User: The target is Imm1, an immunity protein from Eubacteriales, or possibly one domain of it. Its sequence: MLVCANNGNFPANDKDELKTALNAACGEIWLGEGTDSYPCMAILCCEDGASINYFESEGGTAYVSIGDKTRHGTIDVNIDGEVYQLSRGQIVPEEKILEIAEAFMNEMKLPECVEWEKI
The starting design is a 64-residue minibinder: QESRRERRYFRRSRRRIRRRLILPIMYVYWRDELGASPEEAEAMIEELEAELELEEEEEEAAEQ

Predicted starting complex, target first:
Amino acid sequence: MLVCANNGNFPANDKDELKTALNAACGEIWLGEGTDSYPCMAILCCEDGASINYFESEGGTAYVSIGDKTRHGTIDVNIDGEVYQLSRGQIVPEEKILEIAEAFMNEMKLPECVEWEKI
Amino acid sequence: QESRRERRYFRRSRRRIRRRLILPIMYVYWRDELGASPEEAEAMIEELEAELELEEEEEEAAEQ
Repeated sequence: MLVCANNGNFPANDKDELKTALNAACGEIWLGEGTDSYPCMAILCCEDGASINYFESEGGTAYVSIGDKTRHGTIDVNIDGEVYQLSRGQIVPEEKILEIAEAFMNEMKLPECVEWEKI
Repeated sequence: QESRRERRYFRRSRRRIRRRLILPIMYVYWRDELGASPEEAEAMIEELEAELELEEEEEEAAEQ
């Protein structure tokens, strides 16, 4: 698996490599078999944790992580130098990021350790 | 130069994947923060998709 970030692409083929890659990655983070492959996962880090997005196929369904549904308001995230406002309800805590990423690395399908909203 | 085609290919494919990311972000924002109905948010997504596809086509033409 490849961890693609603004500062480079990092291989991740076990949990230790994945932790190293995620700690080294800057900006928006993309997980997948390559730089243009499906399924793929985006990790959008922000001050409260991250929004995680899963893409099953090029023309197919997108999935957005569900964090705390009772949260309101927005949080800023940077995507390729542009700031976007995300609903706080989709943000998962930092400790969940590695768990979700590891499940994706191991199974290459939608992780079941978190709730998803189908878009 | 030797990587020119490869750099152009990588830039195009990452832009396409990033476009995929913008759509669900904006859908959730319109629905949750602006109170759009599902039908309104879907219509807004279709408009945004068309705009992004046009931008991609213009960028591809400029890179030819």
What is the site like?

Model: It consists mostly of strands and their connecting loops, with a mix of hydrophobic, polar and acidic side chains. The starting design has no reliable placement on it. Every structure and binding change here is a computed prediction, not a measurement.

User: Rate the swap Y27H, in the binder's first helix: helps, hurts, or neutral?

Model: Neutral, by prediction. His27 rests against the target's Ile119, but that brings no clear gain, so the starting design remains the current lead.

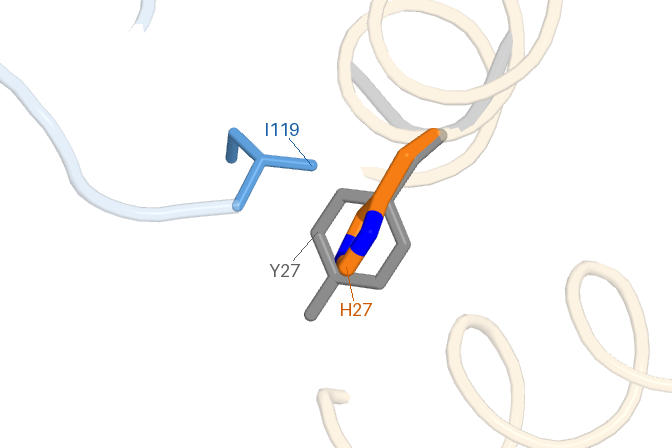
Y27H beside the target's Ile119, with the old side chain gray, the new one orange and target residues blue. Here and below, any dashes link polar atoms that lie close in one sampled model; the text follows the consensus of the predictions, so the two can differ.

User: Will E33I, further along that helix, let the binder engage the target more strongly?

Model: No, about as strongly in the model. Trading an acid for a hydrophobic side chain gives contacts with the target's Thr74 and Ser87, but the swap is not kept.

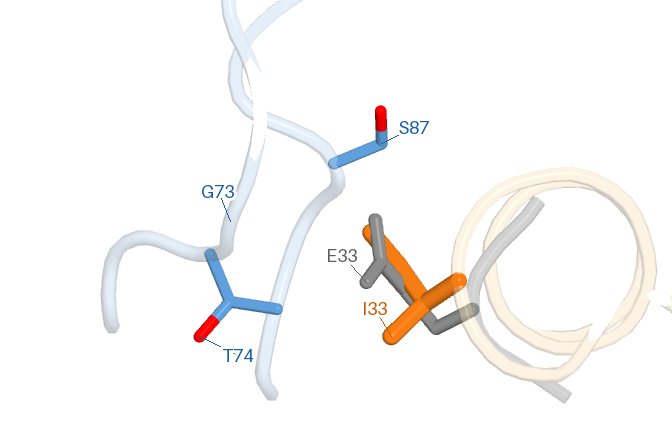
E33I with the target's Gly73, Thr74 and Ser87.

User: Which direction does affinity move with R20K and R31E together?

Model: Downward, as predicted. One swap keeps a positive charge and the other reverses one. The binder has no dependable pose before or after, so contacts cannot explain the drop. Neither swap is kept.

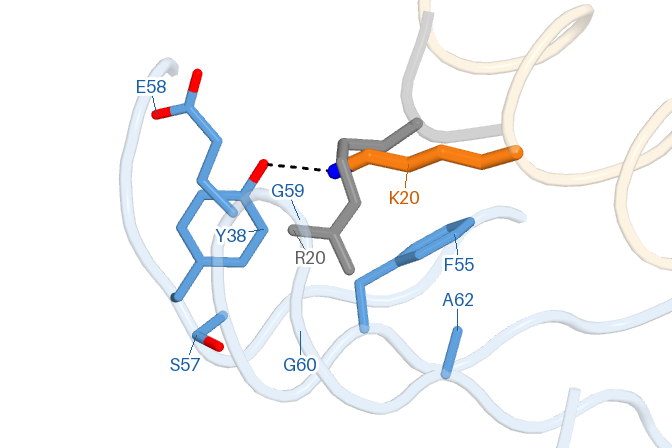
R20K near the target's Tyr38, Phe55 and the Ser57 to Gly60 loop.

User: I'm worried P24T might wreck binding. Should I be?

Model: No, it is predicted to enhance binding greatly. The binder now settles into a pose, with Thr24 against the target's Ile119. Proline lacks a backbone NH and tends to kink helices, so removing it from the first helix probably matters more than that single contact. This becomes the current lead.

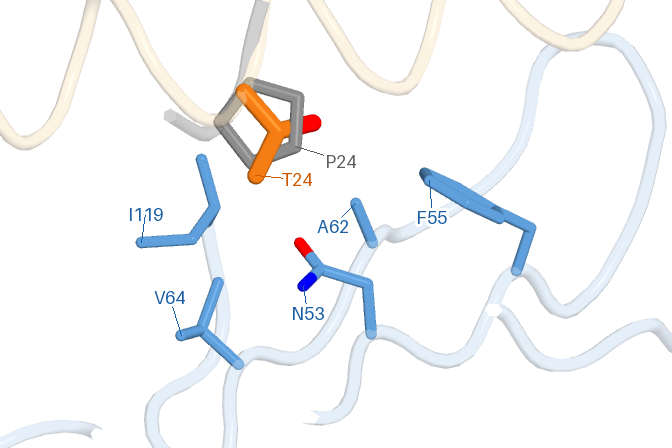
P24T among the target's Asn53, Phe55, Val64 and Ile119.

User: How does R20Y rate against that lead?

Model: Neutral, in the model. The binder's Arg20 lies on the target's Phe55 and hydrogen-bonds to the backbone of Ser57 and Gly60. Tyrosine gives up those bonds but touches Phe55, Glu58 and Gly59, while the binder's Ile25 picks up the target's Tyr84. It may be an even trade, and the lead stands.

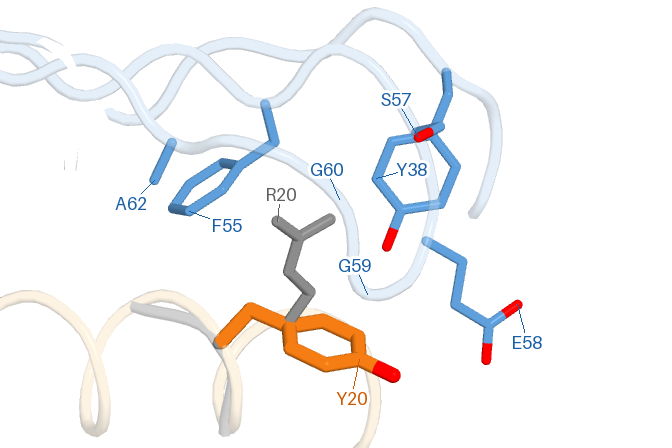
R20Y with the target's Phe55, Ser57, Glu58, Gly59 and Gly60.

User: Will S13A with A41V make the binder hold on more strongly?

Model: Yes, more strongly, by prediction, and both carry forward. The binder's Ser13 only grazes the target's Asp36, whereas Ala13 sits against it. Alanine also favors helices, which may steady this stretch. Val41, in the binder's second helix, has no lasting target contact, and neither does Ala41. That makes position 13 the likelier contributor, though this step cannot separate them.

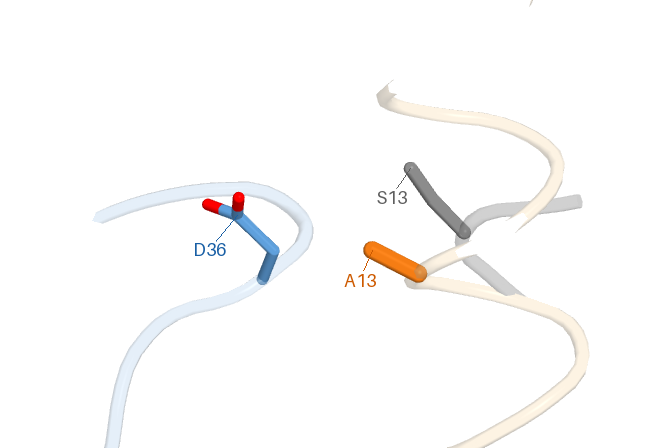
S13A next to the target's Asp36.

User: Which way does affinity go with R31K and E33A?

Model: Downward, the model says, so both are dropped. Lys31 preserves the binder's salt bridge to the target's Glu117. Ala33 loses Glu33's hydrogen bond to the target's Ser87 and most of its contact with Thr74. The binder's Thr24 and Val28 also leave the target's Ile119, the first for Asn53 and Phe55, the second for Val64. The lost packing or this shift could be responsible.

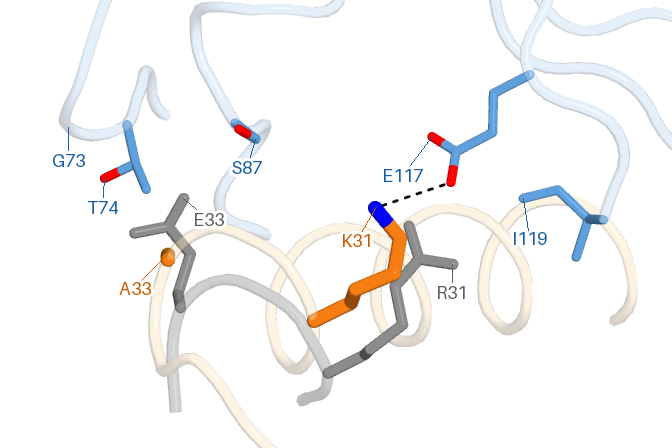
R31K and E33A with the target's Thr74, Ser87, Glu117 and Ile119.

User: Should I worry that I17K plus I25V will damage binding?

Model: No, binding is expected to improve, and this becomes the current lead. Lys17 keeps isoleucine's contacts with the target's Trp30 and Asp36, adds Cys40, and hydrogen-bonds to the backbone of Thr35 and Ser37. Lysine seems well suited here, with a carbon chain for packing and an amine for the loop's carbonyls. Val25 touches the target's Tyr84 as well as Leu86.

The binder's Arg14 also gains contacts with the target's Cys4, Asn6 and Glu28, while its Arg20 loses a bond to the target's Tyr38 and its Leu21 leaves Phe55. The credit belongs to the two swaps jointly.

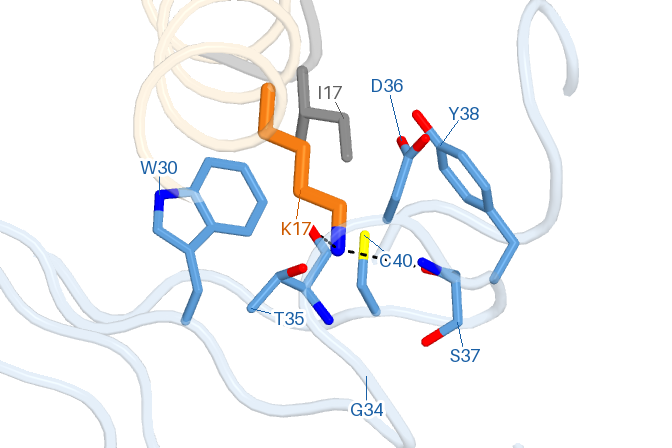
I17K with the target's Trp30, Thr35, Asp36, Ser37 and Cys40.

User: Rate V28I: helps, hurts, or neutral?

Model: The prediction is neutral. The binder's Val28 just brushes the target's Gln90 and Ile119, and the larger isoleucine settles on Val64 and Ile119. The binder's Asp32 also no longer sits close to the like-charged Glu117 of the target. Both changes look favorable, so the contacts don't explain the flat result. Valine stays.

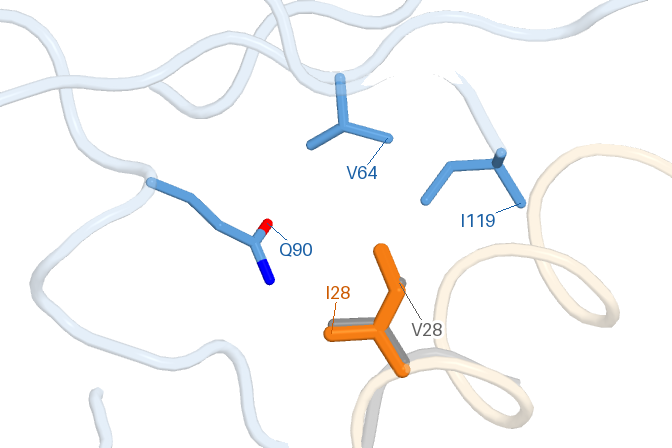
V28I with the target's Val64, Gln90 and Ile119.

User: Will R14M with E56N tighten the binder's grip?

Model: No, the predicted grip is weaker, and the lead stays. The binder's Arg14 forms a salt bridge with the target's Glu28, hydrogen-bonds to Asn6 and to the backbone of Cys4 and Glu28, and packs against Ala5. Uncharged methionine replaces all that with a contact on the target's Trp30. Binder position 56, in the second helix, makes no steady contact either way, so the lost arginine network is the likelier cause.

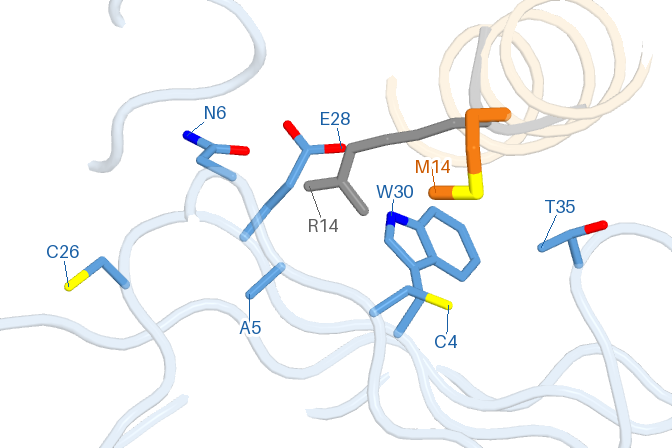
R14M with the target's Cys4, Ala5, Asn6, Glu28 and Trp30.

User: Where does affinity move with R20G and E33I?

Model: Nowhere; it is predicted to stay put. Gly20 loses arginine's bonds to the target's loop and hardly reaches Phe55. Ile33 lies against the target's Thr74 and Ser87, without glutamate's hydrogen bond. New contacts may compensate, as the binder's Leu21 returns to the target's Phe55 and its Lys17 bonds to the backbone of the target's Gly34. Neither swap is adopted.

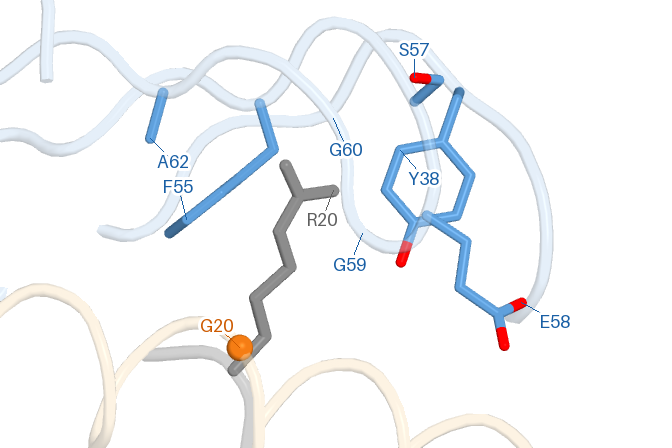
R20G with the target's Phe55 and the Ser57 to Gly60 loop.

User: I'm worried about R14Q with E33K. Should I be?

Model: Yes, binding is predicted to worsen, so both are discarded. Gln14 is polar but shorter than arginine and uncharged, and it only skims the target's Cys4 and Trp30. Lys33 keeps the contact with the target's Thr74 but loses the bond to Ser87. Either could contribute, though a second decline without the binder's Arg14 points to that residue.

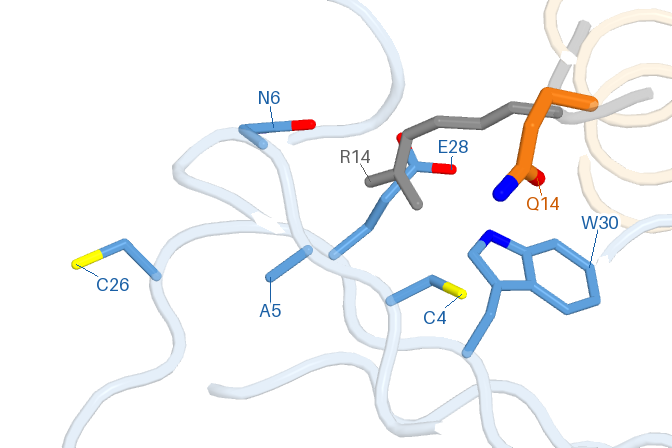
R14Q with the target's Cys4, Asn6, Glu28 and Trp30.

User: How would you rate V28I combined with E33I?

Model: Neutral, as modelled. Ile28 goes beyond valine's light touch to pack on the target's Val64, Gln90 and Ile119, and Ile33 again trades the hydrogen bond to the target's Ser87 for packing. Extra hydrophobic contact at this end of the helix seems to be tolerated without reward, and the lead is unchanged.

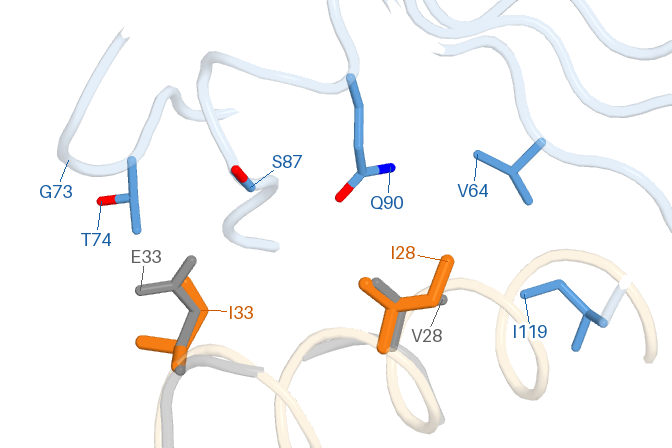
V28I and E33I with the target's Val64, Thr74, Ser87, Gln90 and Ile119.

User: Will Y27V and R31Y let the binder engage more strongly?

Model: No, far less strongly, by prediction. Val27 nearly loses the tyrosine's contact with the target's Ile119. Tyr31 cannot replace arginine's salt bridge to the target's Glu117 and finds no steady partner. Further away, the binder's Arg14 loses contacts with the target's Cys4 and Asn6. Releasing two neighboring holds may unsettle the whole helix, though their shares are unknown. Both swaps are rejected.

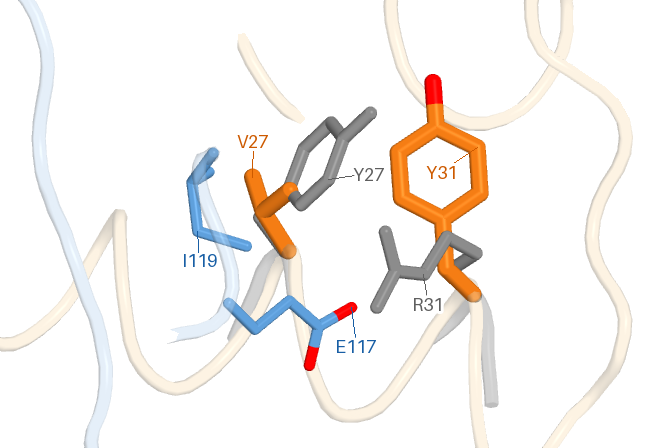
Y27V and R31Y with the target's Glu117 and Ile119.

User: Which direction does affinity take with R20M and L21W?

Model: Sharply downward in the model, so neither is kept. Met20 touches the target's Tyr38, Phe55 and Glu58 but lacks arginine's backbone bonds. The binder's Leu21 nestles among the target's Glu28, Trp30, Ala42, Leu44, Asn53 and Ile79. Tryptophan reaches the same residues and even hydrogen-bonds to Asn53, yet the binder's Ala13, Arg14 and Lys17 each lose a contact. Since position 20 tolerates other swaps, I suspect the bulky ring pries the helix away.

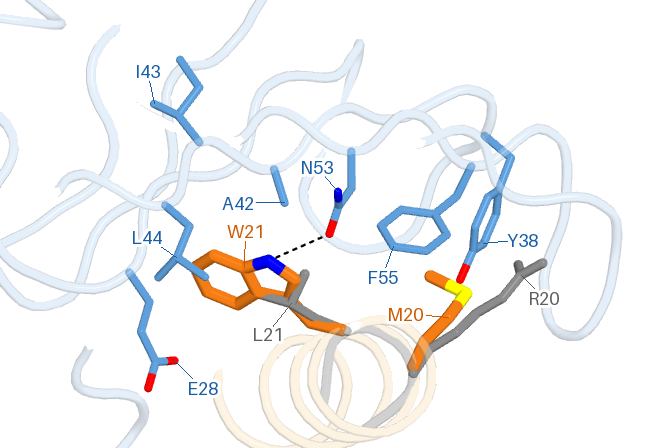
R20M and L21W with the target's Glu28, Tyr38, Ala42, Leu44, Asn53 and Phe55.

User: Might Y27H with E42N wreck binding?

Model: No, the pair is predicted to leave binding about the same. His27 packs on the target's Ile119 as tyrosine does, suggesting a smaller ring suffices. Binder position 42, in the second helix, has no lasting target contact with either residue. The lead stands.

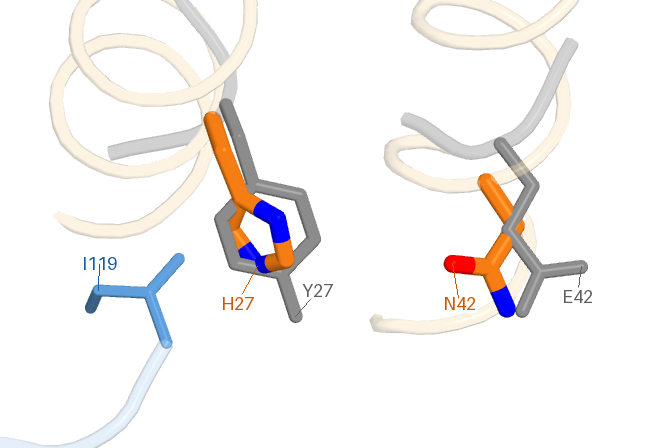
Y27H with E42N, shown with the target's Ile119.

User: Rate R20G alone: helps, hurts, or neutral?

Model: Neutral, by prediction, so it is not adopted. Glycine gives up the bonds to the target's Ser57 and Gly60 and most of the Phe55 contact. The binder's Leu21 again picks up the target's Phe55, and its Lys17 the target's Gly34. Arg20 looks well connected in the binder, yet appears dispensable.

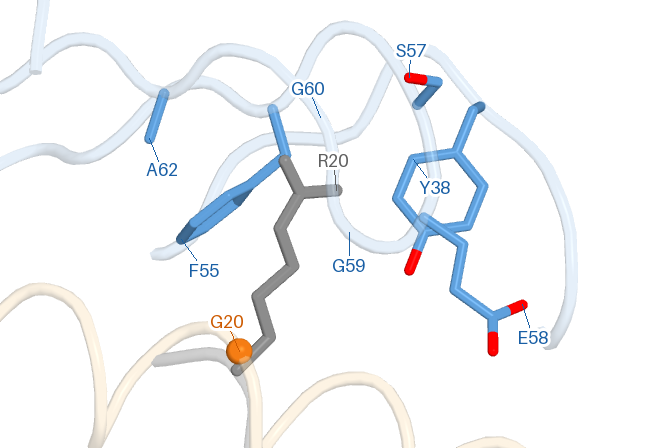
R20G with the target's Phe55, Ser57, Gly59 and Gly60.

User: Which design comes out best overall?

Model: The one carrying P24T, S13A, A41V, I17K and I25V. It has a confidently modelled interface and is predicted to bind far better than the start. Its sequence: QESRRERRYFRRARRRKRRRLILTVMYVYWRDELGASPEEVEAMIEELEAELELEEEEEEAAEQ

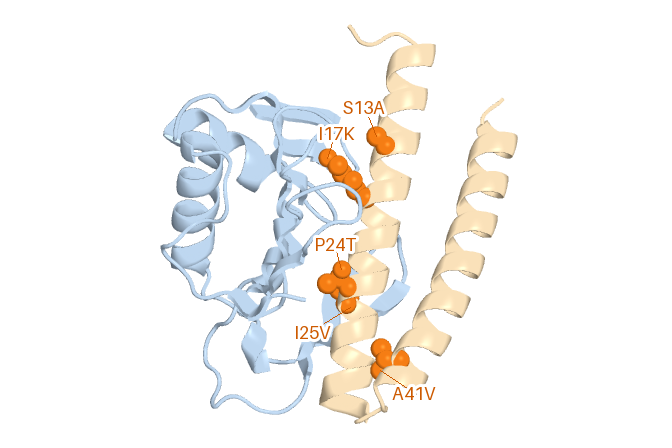
The final complex, with the target pale blue, the binder pale orange and side chains that differ from the start as orange spheres.

User: So what does this target want from a binder?

Model: The predictions favor one long helix laid across the site, with no proline at position 24. Thr24 has no steady contact in the final model, so its value is probably structural.

Toward the start of that helix, they favor a small Ala13 followed by positive side chains. The binder's Arg14 and Arg18 pair with the target's Glu28, Arg18 also with Asp80, and Arg16 with Asp36, while the binder's Lys17 bonds to the target's loop backbone. In the middle, they favor moderately sized hydrophobic residues, with Leu21 in the pocket around the target's Trp30 and Leu44, and Ile22 and Val25 on the target's Tyr84. Further along, they favor a ring at binder position 27 against the target's Ile119, and arginine at 31 for the target's Glu117. Positions 16, 18 and 22 are never varied, so their roles rest on contacts alone.

Binder position 20 accepts tyrosine or glycine, and 28 and 33 accept isoleucine, all without predicted gain. The changes to avoid, each inferred from paired swaps, are replacing Arg14 or Arg31, putting a bulky ring at 21, shrinking 27 to valine, and possibly placing alanine or lysine at 33.